# Reading an Antibody Interface on a DUF3718 Domain Protein

## How the starting design sits

The target is a DUF3718 domain-containing protein from an unclassified Psychrosphaera. The binder is an antibody Fv, one heavy-chain and one light-chain variable domain. Every structure and every binding outcome here is computed from models, not measured, so each effect is a prediction.

Target sequence: MKSVLTIVLLATMFAPTYVKANDGLAETICSYIEVDNKSRLRKVLKANNIRIRNIYDSVLCDGQTMLRFAITSEANSVGGFIVSKLPVVALNTPESNGKTLVQWADEFGHSASPVVAIARDRMGE

Starting design, heavy-chain then light-chain: VH: QVQLQQSGPELVRPGASVKMSCKASGYTLRIETMHWVKQRPGQALEWIGMIIINSGVATLNQKFRGKATLNVDKSSNTAYMQLSSLTSEDSAVYYCARLFGKRDYWGQGTTLTVSS VL: DIQMTQSPASLSASVGETVTITCRASENIRFFVTWYQQKQGKSPQLLVYNAKTLLEGVPSRFSGSGSGTQFSLKINSLQPEDFGGYFCQHYKNQPRTFGGGTKLEVK

Computed backbone of the complex, before any changes:
Amino acid sequence: MKSVLTIVLLATMFAPTYVKANDGLAETICSYIEVDNKSRLRKVLKANNIRIRNIYDSVLCDGQTMLRFAITSEANSVGGFIVSKLPVVALNTPESNGKTLVQWADEFGHSASPVVAIARDRMGE
Amino acid sequence: QVQLQQSGPELVRPGASVKMSCKASGYTLRIETMHWVKQRPGQALEWIGMIIINSGVATLNQKFRGKATLNVDKSSNTAYMQLSSLTSEDSAVYYCARLFGKRDYWGQGTTLTVSS
Amino acid sequence: DIQMTQSPASLSASVGETVTITCRASENIRFFVTWYQQKQGKSPQLLVYNAKTLLEGVPSRFSGSGSGTQFSLKINSLQPEDFGGYFCQHYKNQPRTFGGGTKLEVK
Repeated sequence: MKSVLTIVLLATMFAPTYVKANDGLAETICSYIEVDNKSRLRKVLKANNIRIRNIYDSVLCDGQTMLRFAITSEANSVGGFIVSKLPVVALNTPESNGKTLVQWADEFGHSASPVVAIARDRMGE
Repeated sequence: QVQLQQSGPELVRPGASVKMSCKASGYTLRIETMHWVKQRPGQALEWIGMIIINSGVATLNQKFRGKATLNVDKSSNTAYMQLSSLTSEDSAVYYCARLFGKRDYWGQGTTLTVSS
Repeated sequence: DIQMTQSPASLSASVGETVTITCRASENIRFFVTWYQQKQGKSPQLLVYNAKTLLEGVPSRFSGSGSGTQFSLKINSLQPEDFGGYFCQHYKNQPRTFGGGTKLEVK
């Protein structure tokens, strides 16, 4: 009973705190994307020593990847910043929602987005 | 096919407020944003702001803070703009639009006349 | 805010002529420019997006060019239906702003 209780307590103390801190930061990042505030986004990333490429796979904004959310919010300043910070291999890889950014954009009527145009250019299209 | 139907022309007195609407129709499941644009005769178009349909989050051109308020009813896929403290400078055609995508979609415009 | 300076404000030309309308941005906006046509009393119609990409269905006599701060719309071999208003818009950030417009009139 003592050993099992210790393991559960340790797991809950680390997991909940880490998830809440990440969720709060993720919500802040998503809010800056939604209003196209590149200046504040850059400041919050710098203050927390975070690179976009390191959090891209773990942050969802309204159920969307950060780039899809930027595109659907027409946040072209923030979207241009984010798409330029990702490695080309990430642009060529299906996202957590099953399609590459470009494939999703073509399917859902976002092919004219300037953020998508930057992605295509970086992919050598 | 997306269509944007705007509310009819408005004739109002100075100091009043007006609320105009823009309804998206034609199976518009992929309209994510709505823009509002002001056009006075002989003048450049002015971007008033935009609203995200799903979240109701609005971004206004600083020039229109305190003048314009943007809202959305996502259940009816209708965007609203309210203009307050009207003056003759507010007399214009106001457009709602989806300004970026495979095709732009523009409403037909709402003519606002502010007259003493 | 980014300003779009459009020239000329008005332009007289004959059918068959080639005309060029320009927009200058007050700062680098990459390729984040659209060109619109607007007939009197009508909603704007998109012609070119991302500086150079012609919208499907727009006649090939229209072309967009430029990057950075200088952009142009060229109309080759003007047709009667091409007379009207033209303007550019940037969308690099917010607020979006429009060029002052060009009134293209028949000579």

Residues are numbered sequentially along each chain shown, not by an antibody scheme. Target residues are called "target"; binder residues carry their chain name.

The heavy-chain covers target Glu34, Asp62, Ser73, Glu74 and His110. Its Thr33 and His35 both hydrogen-bond to target Glu74, and Phe100 lies against target Ala112, Ser113 and Pro114. The light-chain places Phe31 and Phe32 on a largely nonpolar patch around target Pro114 and Ile118, while its Arg96 forms a salt bridge with target Glu74.

Each step below changes the parent sequence, meaning the best design so far. Mutations are carried forward only if the calculation favors them.

## The light-chain aromatic patch

Q: Step 1 makes light-chain p.Phe32Leu/p.Tyr91Leu. Phe32, in CDR-L1, rests against target Asn76, Pro114 and Ile118. Tyr91, in CDR-L3, touches target Pro114, and its backbone hydrogen-bonds to target Asn76. Can leucine stand in for both rings?

A: The pair is neither favored nor disfavored by the calculation, so the parent sequence stays. Leu32 keeps target Pro114 and Ile118 but loses Asn76, while Leu91 keeps both of its contacts. Elsewhere, heavy-chain Phe100 loses target Ala112 and Pro114. Leucine is still nonpolar, which probably helps it stay on this patch.

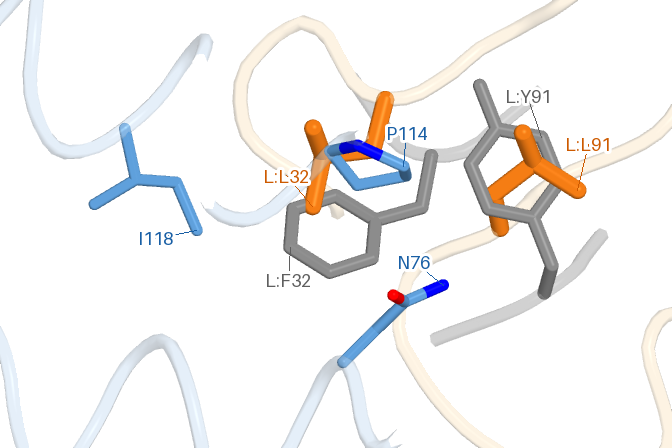
Close-up of light-chain p.Phe32Leu/p.Tyr91Leu with target Asn76, Pro114 and Ile118; old side chains are gray, new ones orange and target residues blue. These views use one predicted model apiece and draw its polar contacts as dashes; some don't hold up in repeat predictions, and the text doesn't count them.

## Heavy-chain residues facing Glu74

Q: Step 2 makes heavy-chain p.His35Lys/p.Met50Leu. His35, in CDR-H1, hydrogen-bonds to target Glu74; Met50, in CDR-H2, is only in marginal contact with target Ser73 and Glu74. Does a lysine near an acidic residue help?

A: The calculation strongly disfavors this pair, and the parent sequence is unchanged. The model yields no reliable placement, so the new contacts cannot be read. Opposite charge alone evidently does not rescue the pair; lysine's longer side chain may fit poorly, though the two mutations are not separated.

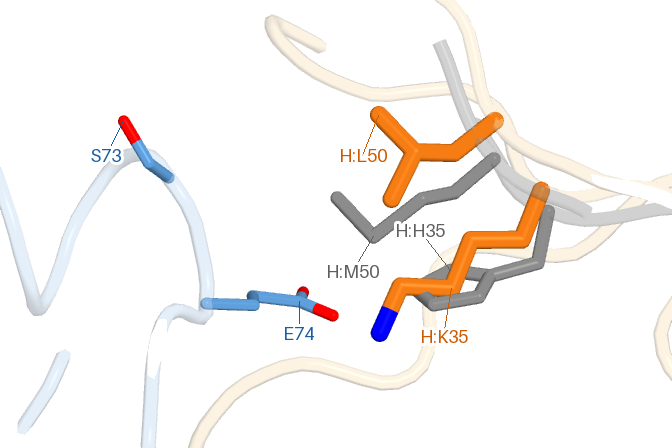
Close-up of heavy-chain p.His35Lys/p.Met50Leu, laid onto the parent sequence's pose, with target Ser73 and Glu74.

Q: Step 3 makes heavy-chain p.Thr33Asn. Thr33, in CDR-H1, both hydrogen-bonds to target Glu74 and rests against it. Asparagine is also polar and a little larger. Is polarity enough?

A: Apparently not: p.Thr33Asn is strongly disfavored by the calculation, and Thr33 remains. With no dependable pose for the variant, its contacts are unknown. One possible reason is size, since asparagine is bulkier than threonine.

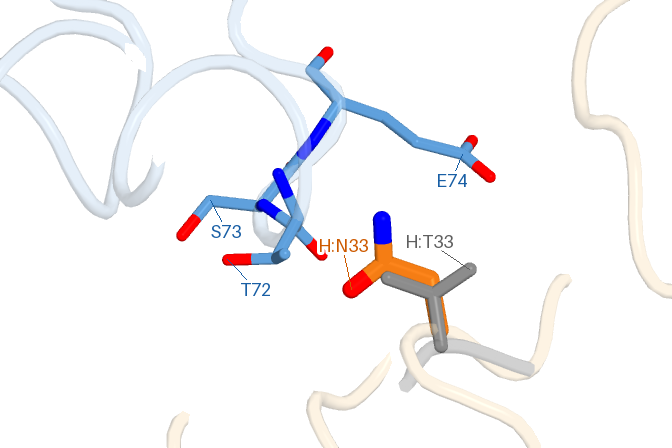
Close-up of heavy-chain p.Thr33Asn, laid onto the parent sequence's pose, with target Thr72, Ser73 and Glu74.

## Arg30 on both chains, and the heavy-chain center

Q: Step 4 makes heavy-chain p.Arg30Gly/light-chain p.Arg30Leu. Heavy-chain Arg30, in CDR-H1, has no steady target contact. Light-chain Arg30, in CDR-L1, grazes target Ser84 and Ile118. Are two such lightly engaged arginines dispensable?

A: Strongly disfavored by the calculation, the pair is dropped. Neither new residue holds a steady target contact, the whole pose shifts, and heavy-chain Phe100 loses target Ala112. These contacts do not say which arginine matters more.

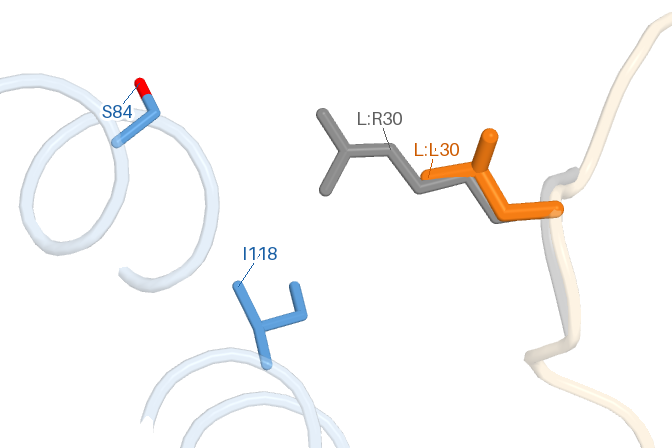
Close-up of light-chain p.Arg30Leu, from the paired step, with target Ser84 and Ile118.

Q: Step 5 makes heavy-chain p.Thr33Ile/p.Phe100Trp. Thr33 hydrogen-bonds to target Glu74 and rests against it; Phe100, in CDR-H3, covers target Ala112, Ser113 and Pro114. What happens when both become bulkier and stay or turn nonpolar?

A: This combination, too, is strongly disfavored by the calculation, leaving the parent sequence in place. Ile33 lies against target Ser73 and Glu74 without the hydrogen bond. Trp100 meets target His110 and gives up all three of the residues Phe100 covered. Isoleucine cannot replace threonine's side-chain hydrogen bond, a likely part of the cost, but the share of each mutation is unresolved.

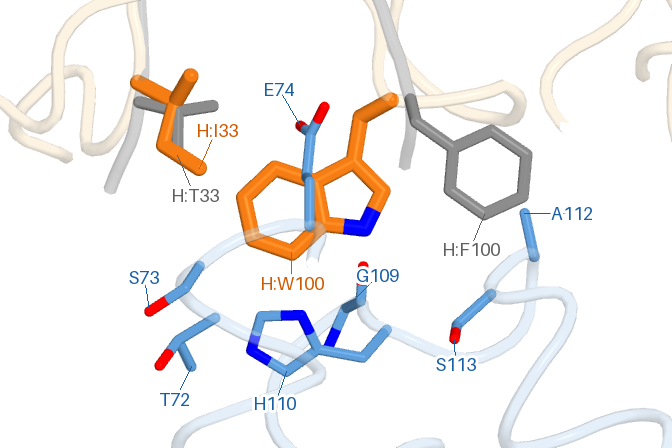
Close-up of heavy-chain p.Thr33Ile/p.Phe100Trp with target Thr72, Ser73, Glu74, Gly109, His110, Ala112 and Ser113.

Q: Step 6 makes light-chain p.Arg30Leu by itself, with heavy-chain Arg30 left intact. The light-chain arginine is again the one grazing target Ser84 and Ile118. Is it important on its own?

A: The calculation strongly disfavors the single mutation, so light-chain Arg30 stays. This change is therefore enough to spoil the prediction without the heavy-chain glycine. The variant has no trustworthy pose, and the slight contacts of the original arginine do not explain so large an effect.

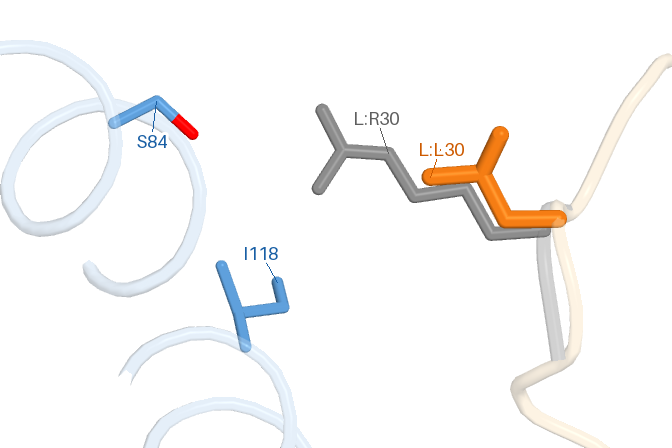
Close-up of light-chain p.Arg30Leu, laid onto the parent sequence's pose, with target Ser84 and Ile118.

## The heavy-chain loops CDR-H2 and CDR-H3

Q: Step 7 makes heavy-chain p.Asn54Asp. Asn54, in CDR-H2, hydrogen-bonds to target Asp62. The new side chain is almost the same size but carries a negative charge. Does the difference matter?

A: It matters a great deal in the model: p.Asn54Asp is strongly disfavored by the calculation, and Asn54 is retained. No confident contacts can be assigned to Asp54. Repulsion between two acidic side chains is the likely reason.

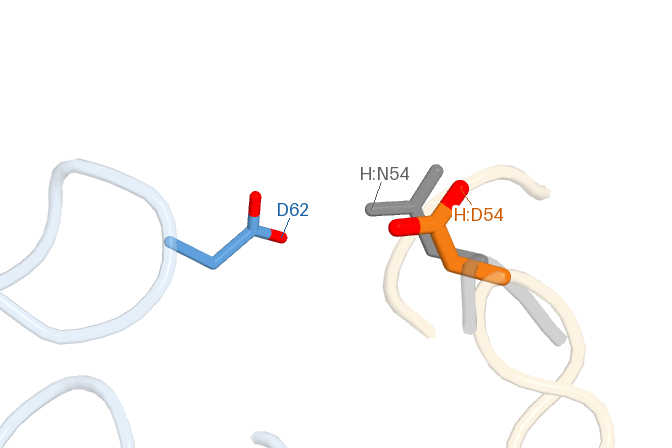
Close-up of heavy-chain p.Asn54Asp with target Asp62.

Q: Step 8 makes heavy-chain p.Phe100Tyr/light-chain p.Lys92Tyr. Phe100 covers target Ala112, Ser113 and Pro114. Lys92, in CDR-L3, reaches target Ser77 through a backbone-to-backbone hydrogen bond. What do two tyrosines do?

A: The pair is favored by the calculation, and both mutations enter the parent sequence. Tyr100 now lies against target Glu74 and His110 and hydrogen-bonds to His110, while Tyr92 preserves the backbone bond to Ser77. Nearby, heavy-chain Lys102 gains a hydrogen bond to target Ser111, and Arg103 touches Gly109. Tyrosine's added polar group plausibly suits His110, but the gain belongs to the pair.

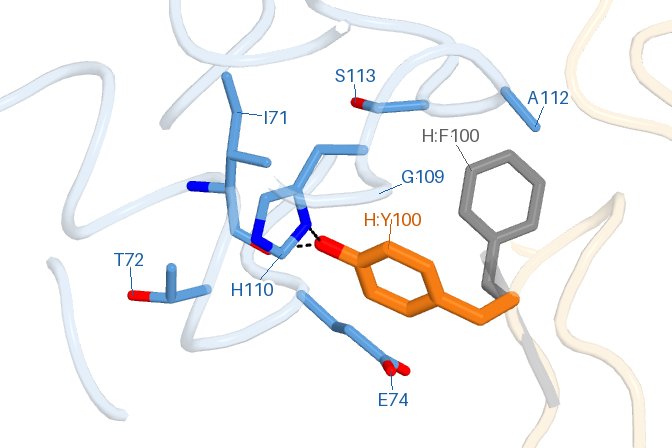
Close-up of heavy-chain p.Phe100Tyr with target Ile71, Thr72, Glu74, Gly109, His110, Ala112 and Ser113.

## Light-chain Phe32 and the heavy-chain loops

Q: Step 9 makes light-chain p.Phe32Trp. Phe32 still rests against target Asn76, Pro114 and Ile118. Would a larger aromatic ring system serve better?

A: Tryptophan is strongly disfavored by the calculation, and Phe32 is kept. Trp32 touches the same three target residues, so the contacts do not explain the drop. Its extra bulk may be hard to accommodate.

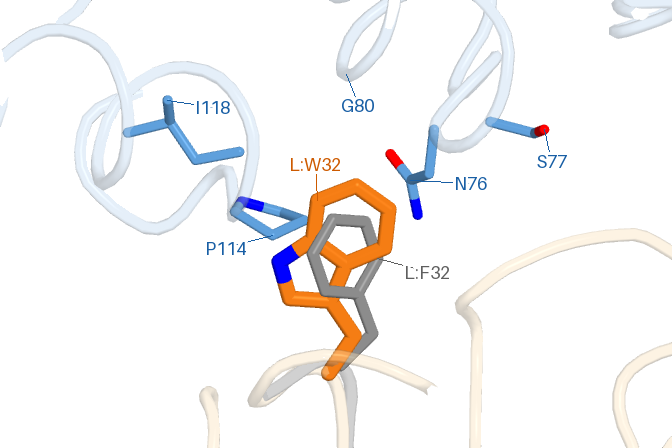
Close-up of light-chain p.Phe32Trp with target Asn76, Ser77, Gly80, Pro114 and Ile118.

Q: Step 10 makes heavy-chain p.Met50Ser/p.Tyr100His. Met50 has only marginal contact with target Ser73 and Glu74. Tyr100 lies against target Glu74 and His110 and hydrogen-bonds to His110. Can two smaller polar residues hold this region?

A: They are strongly disfavored by the calculation as a pair, and the parent sequence is kept. Ser50 has no steady contact, and His100 only brushes target Ala112 and Ser113. The hydrogen bonds from heavy-chain Glu32 to target His110 and from Thr33 to target Glu74 also vanish. Lost contact from the smaller side chains is a reasonable inference, without blame for either one.

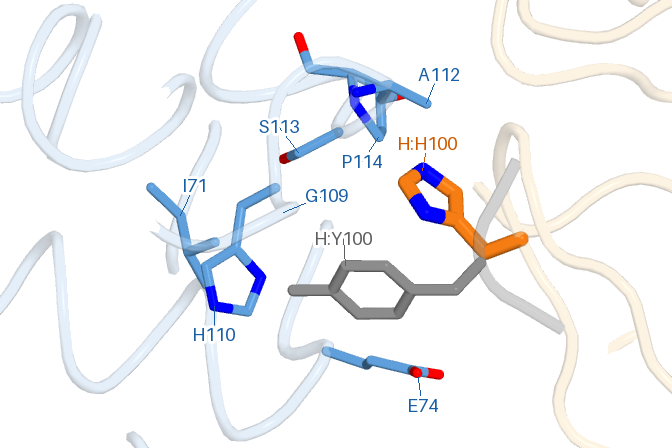
Close-up of heavy-chain p.Tyr100His, from the paired step, with target Ile71, Glu74, Gly109, His110, Ala112, Ser113 and Pro114.

Q: Step 11 makes light-chain p.Phe32Glu. The ring that meets target Asn76, Pro114 and Ile118 gives way to a charged chain. Does this patch accept it?

A: The calculation strongly disfavors glutamate here, and Phe32 stays. The variant has no pose firm enough to interpret. A negative charge probably sits badly beside nonpolar proline and isoleucine.

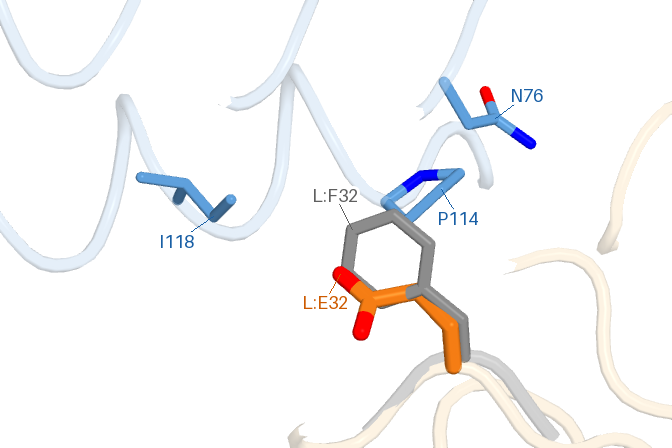
Close-up of light-chain p.Phe32Glu, laid onto the parent sequence's pose, with target Asn76, Pro114 and Ile118.

Q: Step 12 makes heavy-chain p.Ser55Arg. Ser55, in CDR-H2, hydrogen-bonds to target Glu34, and target Asp62 is close by. What does a long, positive side chain add?

A: On balance, p.Ser55Arg is neither favored nor disfavored by the calculation, so Ser55 stays. Arg55 forms salt bridges with target Glu34 and Asp62, hydrogen-bonds to Ser73 and lies against Glu34 and Phe69. Meanwhile, CDR-H3 loses the Tyr100 bond to target His110, the Lys102 bond to Ser111 and the Arg103 contact with Gly109. Those losses may offset the well-matched charges.

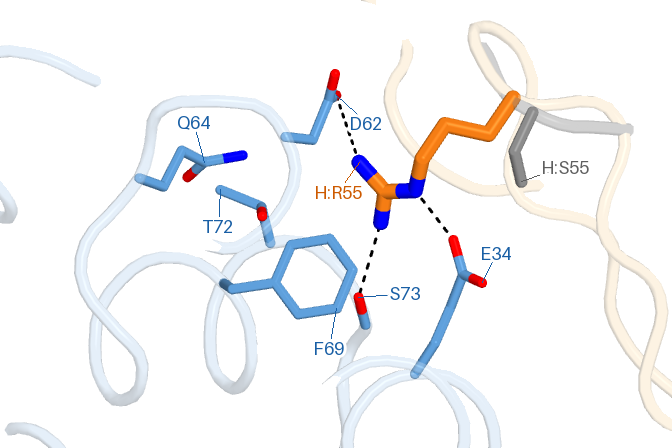
Close-up of heavy-chain p.Ser55Arg with target Glu34, Asp62, Gln64, Phe69, Thr72 and Ser73.

## The outer contacts of both chains

Q: Step 13 makes heavy-chain p.Arg103Leu/light-chain p.Phe31Tyr. Arg103, in CDR-H3, touches target Gly109 and hydrogen-bonds to its backbone. Phe31, in CDR-L1, rests against target Pro114, Ala117 and Ile118. Do these swaps preserve the grip?

A: The pair is strongly disfavored by the calculation and goes no further. Leu103 still touches target Gly109 but cannot make the side-chain hydrogen bond; Tyr31 keeps only Ala117. Light-chain Asn50 also loses its bond to the backbone of target Ala112. The weakened contacts fit the result, though the two mutations cannot be told apart.

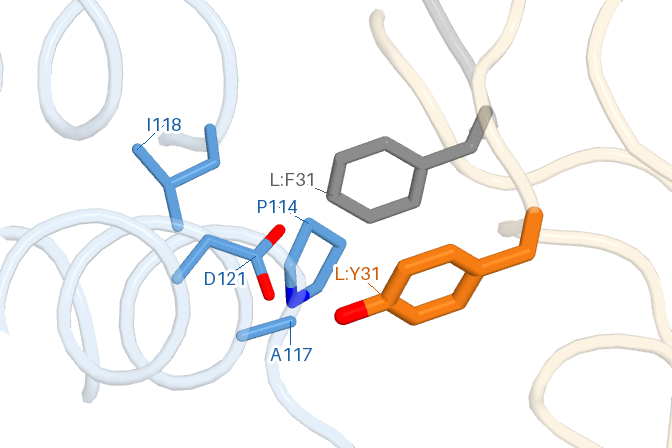
Close-up of light-chain p.Phe31Tyr, from the paired step, with target Pro114, Ala117, Ile118 and Asp121.

Q: Step 14 makes light-chain p.Tyr49Asp. Tyr49 is a framework residue that lies against target Ala112. Can a short acidic side chain take its place?

A: Aspartate is strongly disfavored by the calculation, so Tyr49 remains. Its modelled position is too uncertain to give contacts. Losing an aromatic surface beside a nonpolar alanine is a plausible cause.

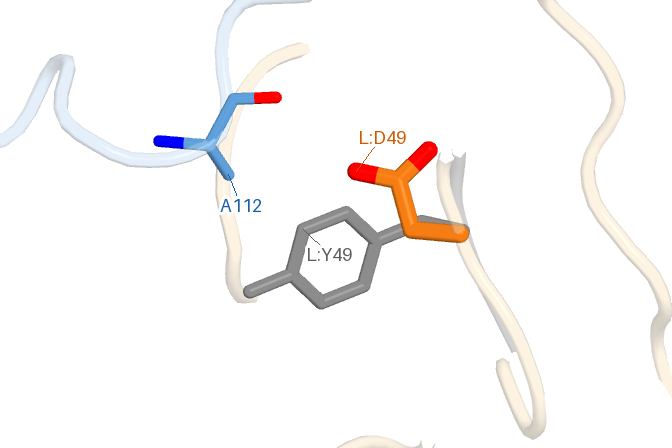
Close-up of light-chain p.Tyr49Asp, laid onto the parent sequence's pose, with target Ala112.

Q: Step 15 makes light-chain p.Gln94Arg. Gln94, in CDR-L3, has only fleeting contact with target Val35, Asp36 and Glu74. Does a longer, positive side chain find more to hold?

A: The mutation is favored by the calculation, and Arg94 joins the parent sequence. It hydrogen-bonds to the backbone of target Glu34, Ser73 and Glu74 and lies against Val35 and Asp36. Its length and positive charge probably suit this acidic stretch, and here the gain belongs to a single mutation.

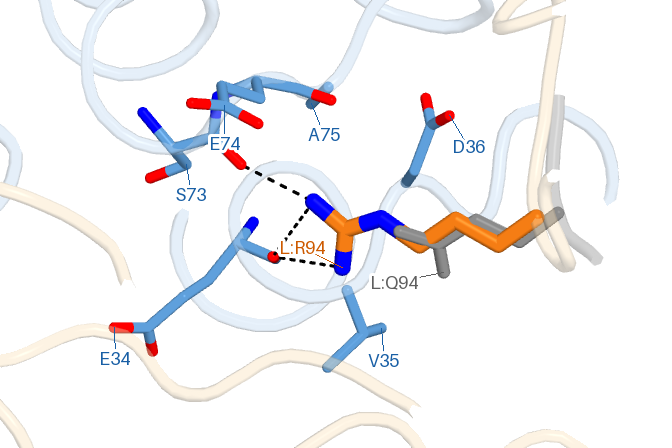
Close-up of light-chain p.Gln94Arg with target Glu34, Val35, Asp36, Ser73, Glu74 and Ala75.

## The final design

The best design carries heavy-chain p.Phe100Tyr and light-chain p.Lys92Tyr/p.Gln94Arg. Together they are strongly favored by the calculation over the starting design, and the predicted interface is confident. In this model, Tyr100 lies against target Glu74 and His110 and hydrogen-bonds to the backbone of Ile71.

Final design, heavy-chain then light-chain: VH: QVQLQQSGPELVRPGASVKMSCKASGYTLRIETMHWVKQRPGQALEWIGMIIINSGVATLNQKFRGKATLNVDKSSNTAYMQLSSLTSEDSAVYYCARLYGKRDYWGQGTTLTVSS VL: DIQMTQSPASLSASVGETVTITCRASENIRFFVTWYQQKQGKSPQLLVYNAKTLLEGVPSRFSGSGSGTQFSLKINSLQPEDFGGYFCQHYYNRPRTFGGGTKLEVK

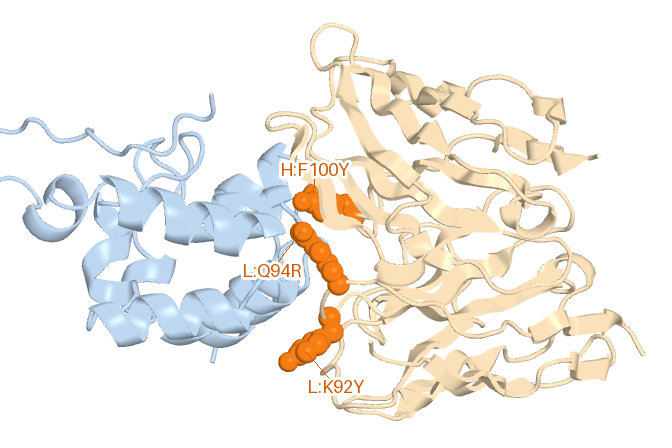
The whole final complex, with the target pale blue, the binder pale orange and the side chains that differ from the start shown as orange spheres.

## What this target wants from a binder

Around target Glu34, Asp36, Asp62 and Glu74, the predictions favor neutral polar or positive side chains that fit. Light-chain Arg94 is the clearest case. Heavy-chain Asn54 should not become aspartate, and Thr33 should not become asparagine; isoleucine at 33 also fares badly, though only alongside Trp100. Charge matching is no guarantee: Arg55 brings salt bridges but no predicted gain over serine.

Around target Ala112, Pro114 and Ile118, the predictions favor nonpolar or aromatic side chains of the right size. Light-chain Phe32 is better left alone than changed to tryptophan or glutamate, while leucine is tolerated together with Leu91. Tyr49 should not become aspartate. Light-chain Arg30 is also worth keeping over leucine, although its contacts do not show why.

At heavy-chain position 100, near target Glu74 and His110, tyrosine is the best choice seen, but its gain is shared with light-chain Tyr92, and the failures of tryptophan and histidine came in pairs too. The evidence for keeping heavy-chain His35, Met50 and Arg103 and light-chain Phe31 is likewise only from paired mutations. Light-chain Arg96, with its salt bridge to target Glu74, was never varied; its contact makes it a sensible residue to preserve, not a proven one.